The target is the PTS EIIA type-2 domain-containing protein from Listeria grayi.

Target sequence: MENKKWLKAYFNQPLQTKKEMYEFIANYGENDQLSHENINRALRERELASNLQIAPHVVLPHFESLALTESSVLIIHLQEEISCWDQTAADIKLVIAILLKTNESLEIKKRNRVIYQKLSR

Starting binder sequence: SPEEIVRNFLRRLIEFNYKRIEDFAKKQVKKKKKSLGEDDPDAPVEVEIDEDDYEEFADFFETLLDIFALASSDDPDEEYEELEEELEEE

Here is the predicted structure of the unmutated complex.
């Protein structure tokens, strides 16, 4: 039986701030080996490295850890826009959170050639 | 720069799919509320994507995961430049 548990969708979410969003993601990803606080720190460290707003209305928070149980993509669609996410991002309605388990990261690297083939037209 | 190449690709991918994601979200909300007998438009909805709904987005989400694995590559500059070249050849 094919299992699609790595992709989760959360609609009409009443999250109103970046802080609430990071708490939501941390609650999803925490386990005995990866604390809520470690996830929150990883997300904040990643946002310092680059601007999270990838497209109008869309931010892409993400982090990688060996301690994740599995890789996941969270589609988080909000009730109302987050008007001010931070100094660099505004009017956010869709959050795509990417949680990468390190060993699956290596498996995905092996698929790099497939990406190029799909994009070659 | 390599990071700009990946960000431009992700931007185009997401912008191309944004309406489909919106329509998908609306469909899942209606489907879940119909199943629960609820008509409250403000109720939060949590779903796991089933196989039928997944097929509609399989390439999009797998591409996202592949791109983020690429971003953690030991030699990302060469891989990003190859991606940029293929995108320009469209």
């Amino acid at each position: 039986m094919e299992n699609k548990k790595w992709l989760k969708a959360y609609f009409n979410q009443p999250l109103q701030t970046k802080k609430e969003m990071y708490e939501f993601i941390a609650n999803y990803g925490e386990n005995d080996q990866l604390s809520h606080e470690n996830i929150n720190r990883a997300l904040r460290e990643r946002e310092l490295a680059s601007n999270l707003q990838i497209a109008p209305h869309v931010v892409l928070p993400h982090f990688e850890s060996l301690a994740l149980t599995e890789s996941s993509v969270l589609i988080i669609h909000l009730q109302e826009e987050i008007s001010c996410w931070d100094q660099t991002a505004a009017d956010i309605k869709l959050v795509i959170a990417i949680l990468l388990k390190t060993n699956e990261s290596l498996e995905i690297k092996k698929r790099n050639r497939v990406i190029y083939q799909k994009l070659s037209r | 720069s390599p990071e700009e190449i990946v960000r431009n690709f992700l931007r185009r991918l997401i912008e191309f799919n944004y309406k489909r994601i919106e329509d998908f979200a609306k469909k899942q909300v209606k489907k879940k509320k119909k199943s629960l007998g609820e008509d409250d438009p403000d109720a939060p909805v949590e779903v796991e994507i089933d196989e039928d709904d997944y097929e509609e987005f399989a390439d999009f989400f797998e591409t996202l995961l592949d791109i983020f694995a690429l971003a953690s590559s030991d030699d990302p500059d060469e891989e990003y430049e190859e991606l940029e070249e293929e995108l320009e050849e469209e």

Every structure and outcome here reflects a model's prediction of the interface, not an experiment.

Trial 1 makes the binder replacements E48->R, I49->A and E51->D, and the prediction is about level with the starting design. The salt bridge from E48 to target K8 goes, as does the packing of I49 on target L7 and A9 and of E51 on target K4. These contacts appear dispensable here.

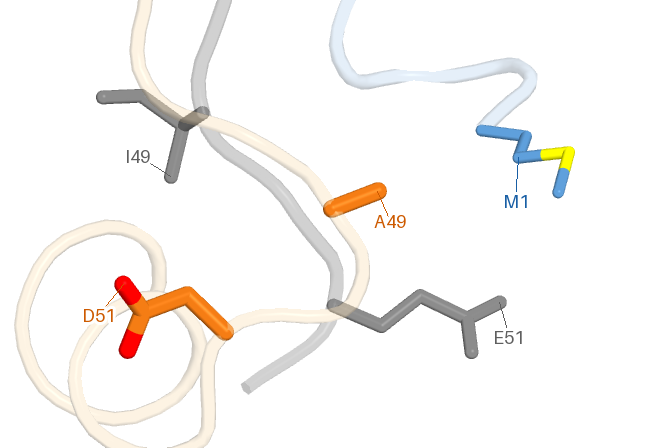
I49->A and E51->D near target M1, with the old binder overlaid on the new pose, old side chains gray, new ones orange and target residues blue. Dashes in these pictures mark polar contacts in a single prediction; some don't hold up in repeat predictions, and the text doesn't count them.

Trial 2, E82->G, has a neutral predicted effect. Glycine cannot keep the glutamate's salt bridge to target R113, so that pair probably contributes little.

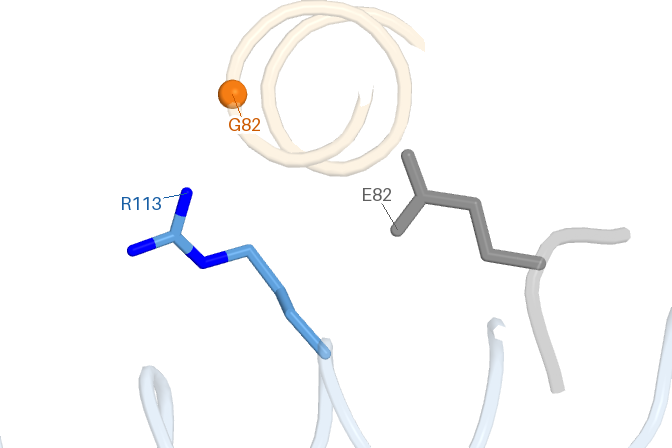
E82->G and target R113, with the old binder overlaid on the new pose.

Trial 3 combines D59->E and D66->R and scores about the same. E59 only grazes target K118. R66 keeps the contact with target I108 and adds N112, but places a positive charge beside target R111, the aspartate's former salt-bridge partner. The added packing may offset the repulsion.

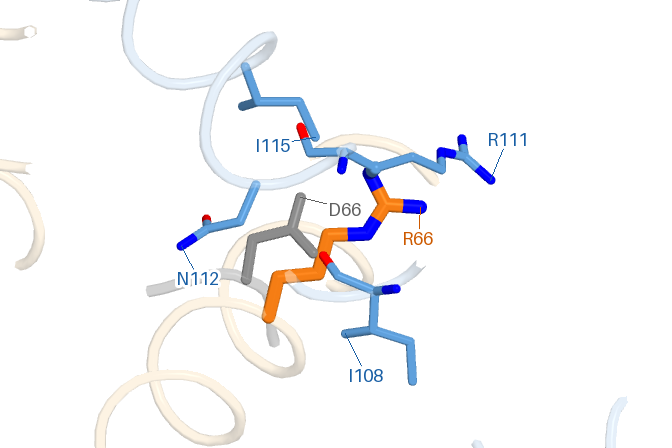
D66->R with target I108, R111, N112 and I115.

Trial 4, D74->W, is expected neither to help nor to hurt. The aspartate has no stable partner, whereas tryptophan lies against target Y116. Elsewhere binder L65 loses target W6, perhaps cancelling any gain.

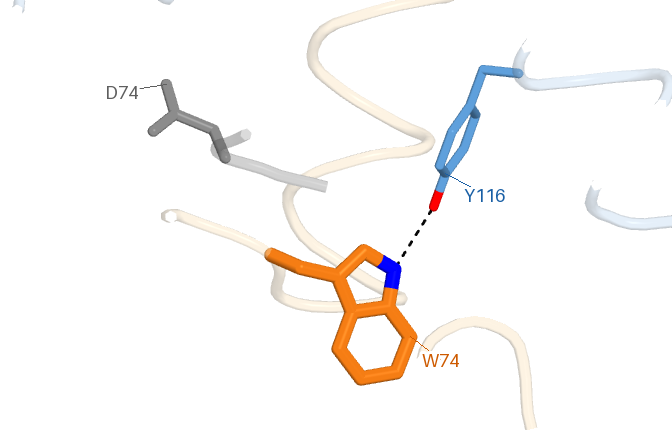
D74->W and target Y116, with the old binder overlaid on the new pose.

Trial 5 brings Y18->E, A25->L and E90->D, and comes out behind in the prediction. In the first helix, Y18 covers target H57, V58 and L94, while glutamate just brushes P56. Position 25 shifts from target F11 to H77, binder E22 loses its hydrogen bond to that histidine, and position 90 gives up only a marginal contact. Exchanging an aromatic ring for a charge on a largely nonpolar patch is a plausible cause, though it is not tested alone.

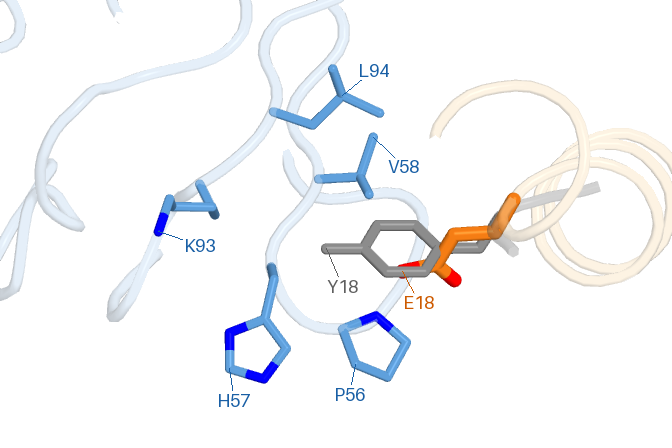
Y18->E with target P56, H57, V58, K93 and L94.

Trial 6, Y54->N, leaves the prediction essentially unchanged. Asparagine drops the tyrosine's packing on target K4, W6 and L7, and new contacts elsewhere, such as binder L83 on target L106, may compensate.

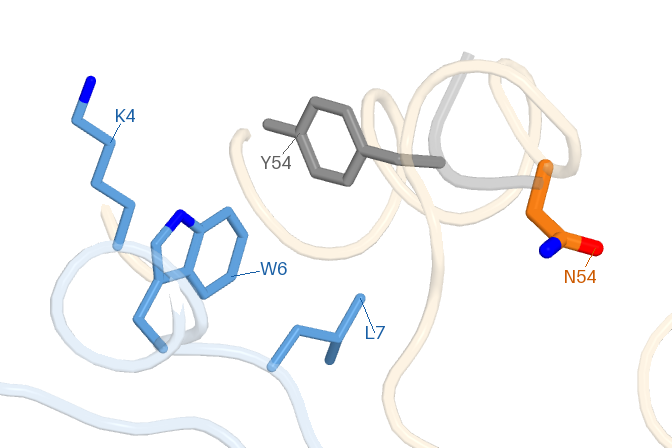
Y54->N with target K4, W6 and L7.

Trial 7, with Y18->E, E46->F and L65->R, is inferior by the score. E18 finds no lasting partner, F46 sits on target Y10 as the glutamate did, and R65 keeps target W6 but loses V73. The pose shifts, parting binder I14 from target I54. A second setback involving Y18->E strengthens the suspicion, but a charge at the nonpolar position 65 could also be responsible.

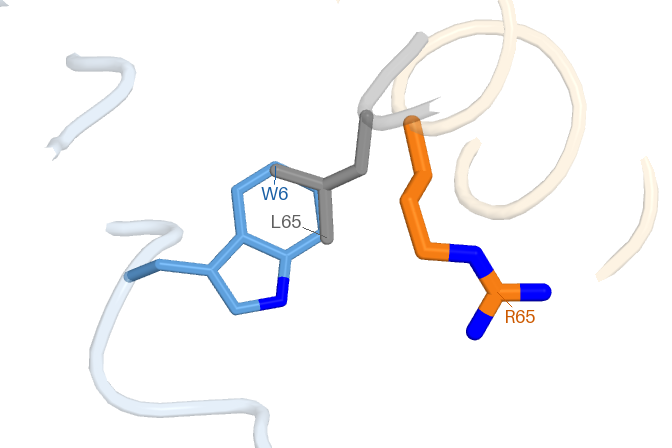
L65->R and target W6, with the old binder overlaid on the new pose.

Trial 8 pairs S72->R with L87->Y and is expected to enhance affinity. In the second helix, serine scarcely reaches target E64, while the longer arginine packs against it and forms a salt bridge, despite the like charge of target R46 nearby. Position 87 makes no stable contact either way, so the arginine is the likelier contributor. Both replacements are carried forward into the best design so far.

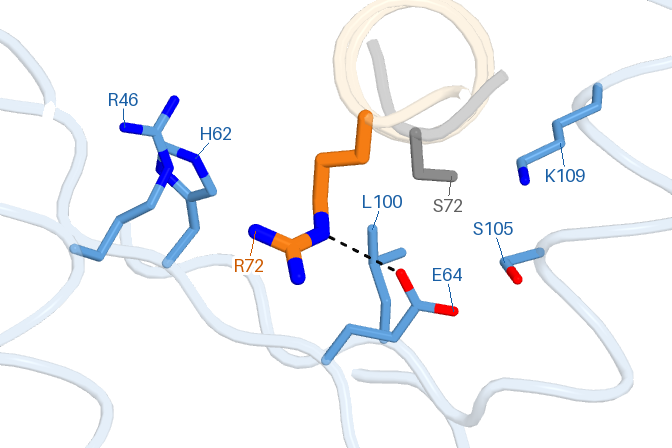
S72->R with target R46, H62, E64, L100, S105 and K109.

Trial 9 applies E15->F and L64->Q to that design, and the predicted effect is strongly negative. Beforehand, E15 rests on target P56 and L64 on target I96; afterwards the binder cannot be placed with confidence. A polar amide may suit the nonpolar I96 poorly, or the phenyl ring may crowd P56, and the trial cannot separate the two.

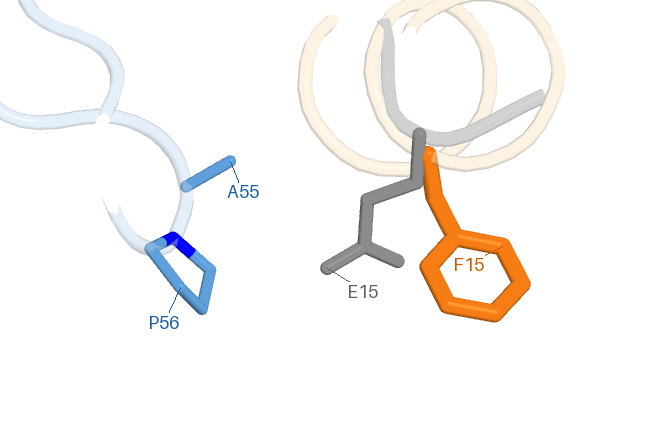
E15->F with target A55 and P56.

Trial 10, P44->L, is expected to hurt. The loop proline packs on target P14, whereas leucine only skims target F11, N12 and Q13. The pose moves and the backbone of binder D42 loses its hydrogen bond to target Q79. Leucine may be a poor match for this amide-rich edge.

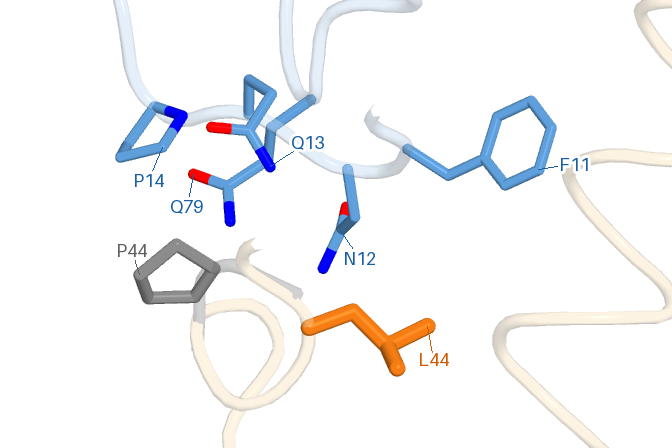
P44->L with target F11, N12, Q13, P14 and Q79.

Trial 11, I14->D, falls far behind in the prediction. Isoleucine nestles among target I54, A55, V58 and L60, and with aspartate no reliable pose emerges. Burying a carboxylate among these nonpolar groups would strip away its water without offering a partner, which probably explains the loss.

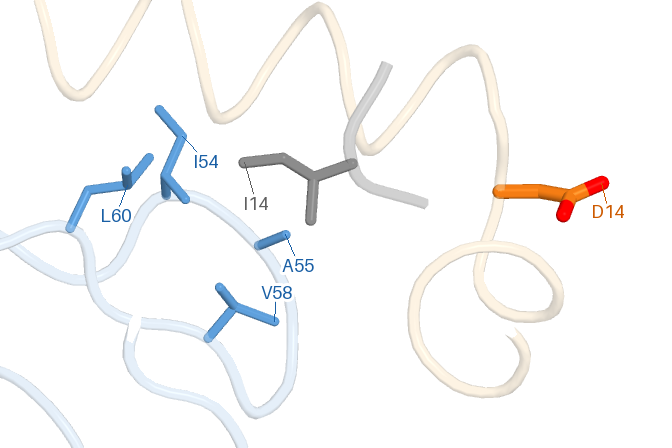
I14->D with target I54, A55, V58 and L60, the variant overlaid on the earlier design's pose.

Trial 12, F61->A, is superior by the score. Alanine still touches target W6, L7 and V73, giving up only I75. Binder I21 now reaches target I75, F60 reaches target I96 and L65 reaches target S71, suggesting that removing the ring lets both helices settle more snugly. This becomes the best design so far.

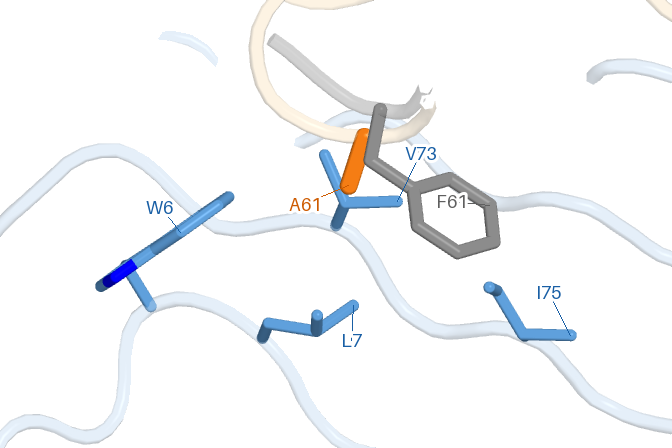
F61->A with target W6, L7, V73 and I75.

Trial 13 adds L10->V, P44->Q and A58->V, and comes out ahead in the prediction. Positions 10 and 58 keep their respective partners, target I54 and W6. P44 by now only grazes target N12 and Q79, but glutamine hydrogen-bonds to the first and packs on the second, as an amide can and leucine cannot. Binder R7 also gains a hydrogen bond to the backbone of target Q53. The credit cannot be divided, and all three replacements are kept.

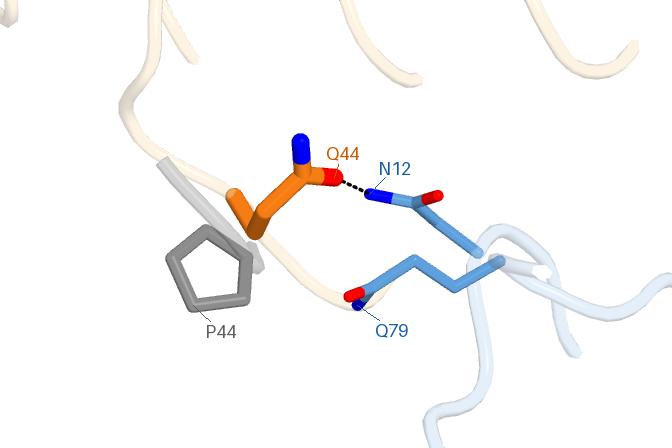
P44->Q with target N12 and Q79.

Trial 14, with I14->V, I49->V and E88->D, scores about level with the best design so far. V14 holds target I54 and V58 but loses I96, so this site seems to accept a smaller side chain that stays nonpolar. V49 preserves the backbone pairing with target A9 and the packing on A9 and F11. Position 88 has no stable contact before or after.

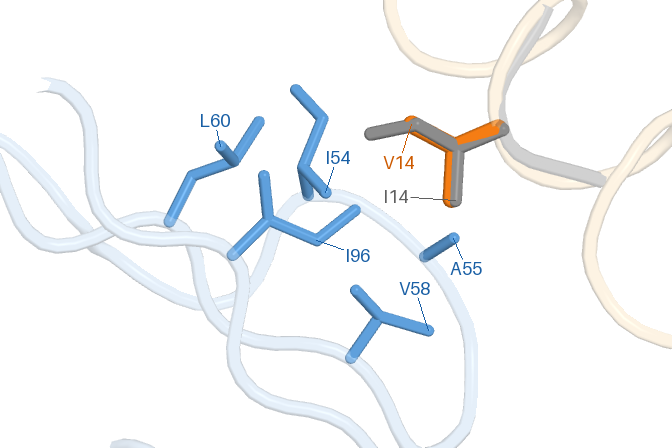
I14->V with target I54, A55, V58, L60 and I96.

Trial 15 makes Q28->M and A69->L, with little expected change in affinity. Methionine lies on target F11 as glutamine did, and leucine firms up alanine's faint contact with target L100. The extra nonpolar surface brings no evident benefit.

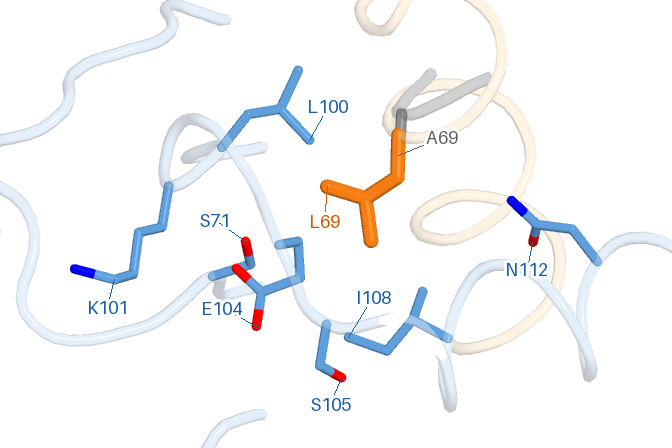
A69->L with target S71, L100, K101, E104, S105, I108 and N112.

Trial 16 introduces E62->W and T63->I, and the predicted effect is neutral. Tryptophan takes over the glutamate's contact with target W6, while isoleucine loses the threonine's contact with target I115. Again, larger nonpolar residues show no net advantage.

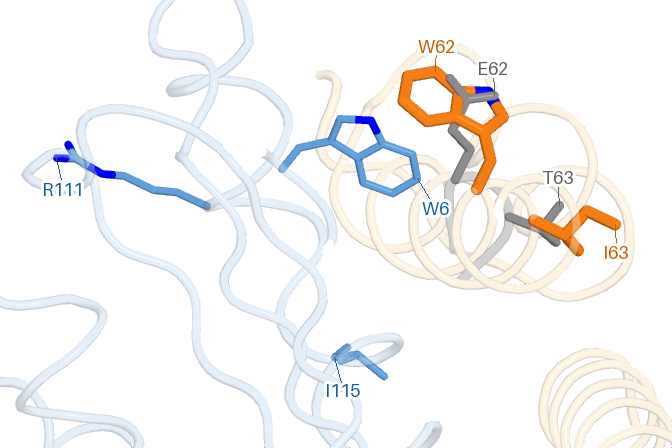
E62->W and T63->I with target W6, R111 and I115.

Trial 17, combining Q28->L, F60->W and R72->N, is expected to reduce affinity sharply. L28 stays on target F11 and W60 on target I75 and I96, while N72 keeps target E64 but loses L100 and the positive charge. Binder I21, E22 and E48 also lose their packing on target I75, H77 and K8, respectively. The bulkier tryptophan may disturb the helices, or the arginine may be missed, but neither is isolated.

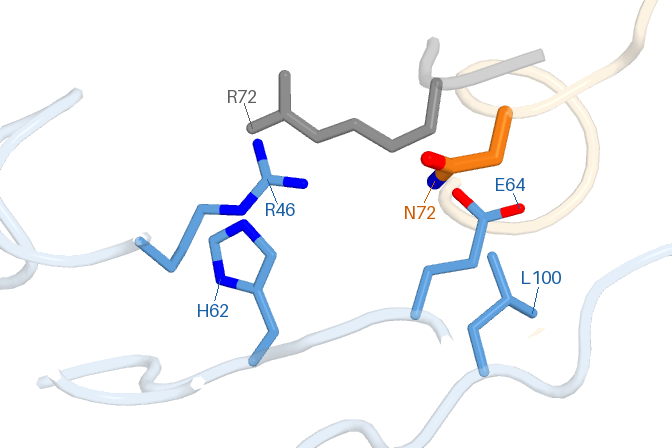
R72->N with target R46, H62, E64 and L100.

The best design overall comes from trial 13 and carries L10->V, P44->Q, A58->V, F61->A, S72->R and L87->Y. It is far superior to the start by the score, and its interface is predicted with confidence.

Final binder sequence: SPEEIVRNFVRRLIEFNYKRIEDFAKKQVKKKKKSLGEDDPDAQVEVEIDEDDYEEFVDFAETLLDIFALARSDDPDEEYEELEEEYEEE

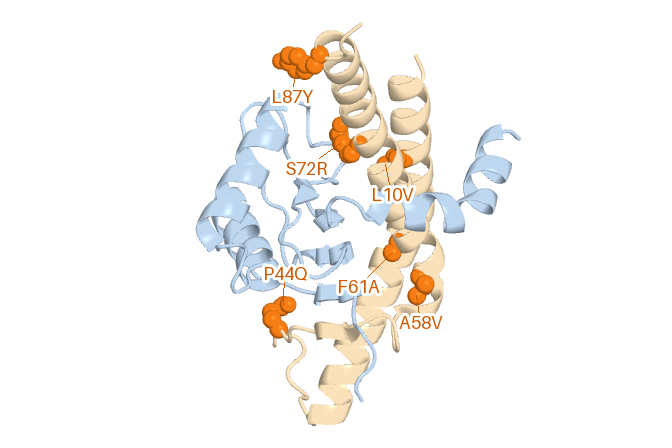
The final complex, with the target pale blue, the binder pale orange and side chains that differ from the start as orange spheres.

For this target, the predictions favor a nonpolar core that fits without crowding. Binder position 14 needs an aliphatic residue, isoleucine or valine, against target I54 and V58. Y18 on target H57, V58 and L94, and F60 and L64 on target I96, are best retained, although the evidence comes from combined replacements. At position 61, facing target W6, L7 and V73, alanine is preferred to phenylalanine. In the final model, binder F68 also covers target L60, H62 and I98, and binder V47 and I49 pair through their backbones with target F11 and A9.

Around that core, the favored design has long polar side chains: arginine at 72 beside target E64 and glutamine at 44 beside target N12 and Q79. The predictions argue against aspartate at 14 and leucine at 44 and, less certainly, against glutamate at 18, glutamine at 64, or extra bulk at 15 and 60. Larger nonpolar residues at 62, 69 and 74 offer no predicted gain in the designs tried.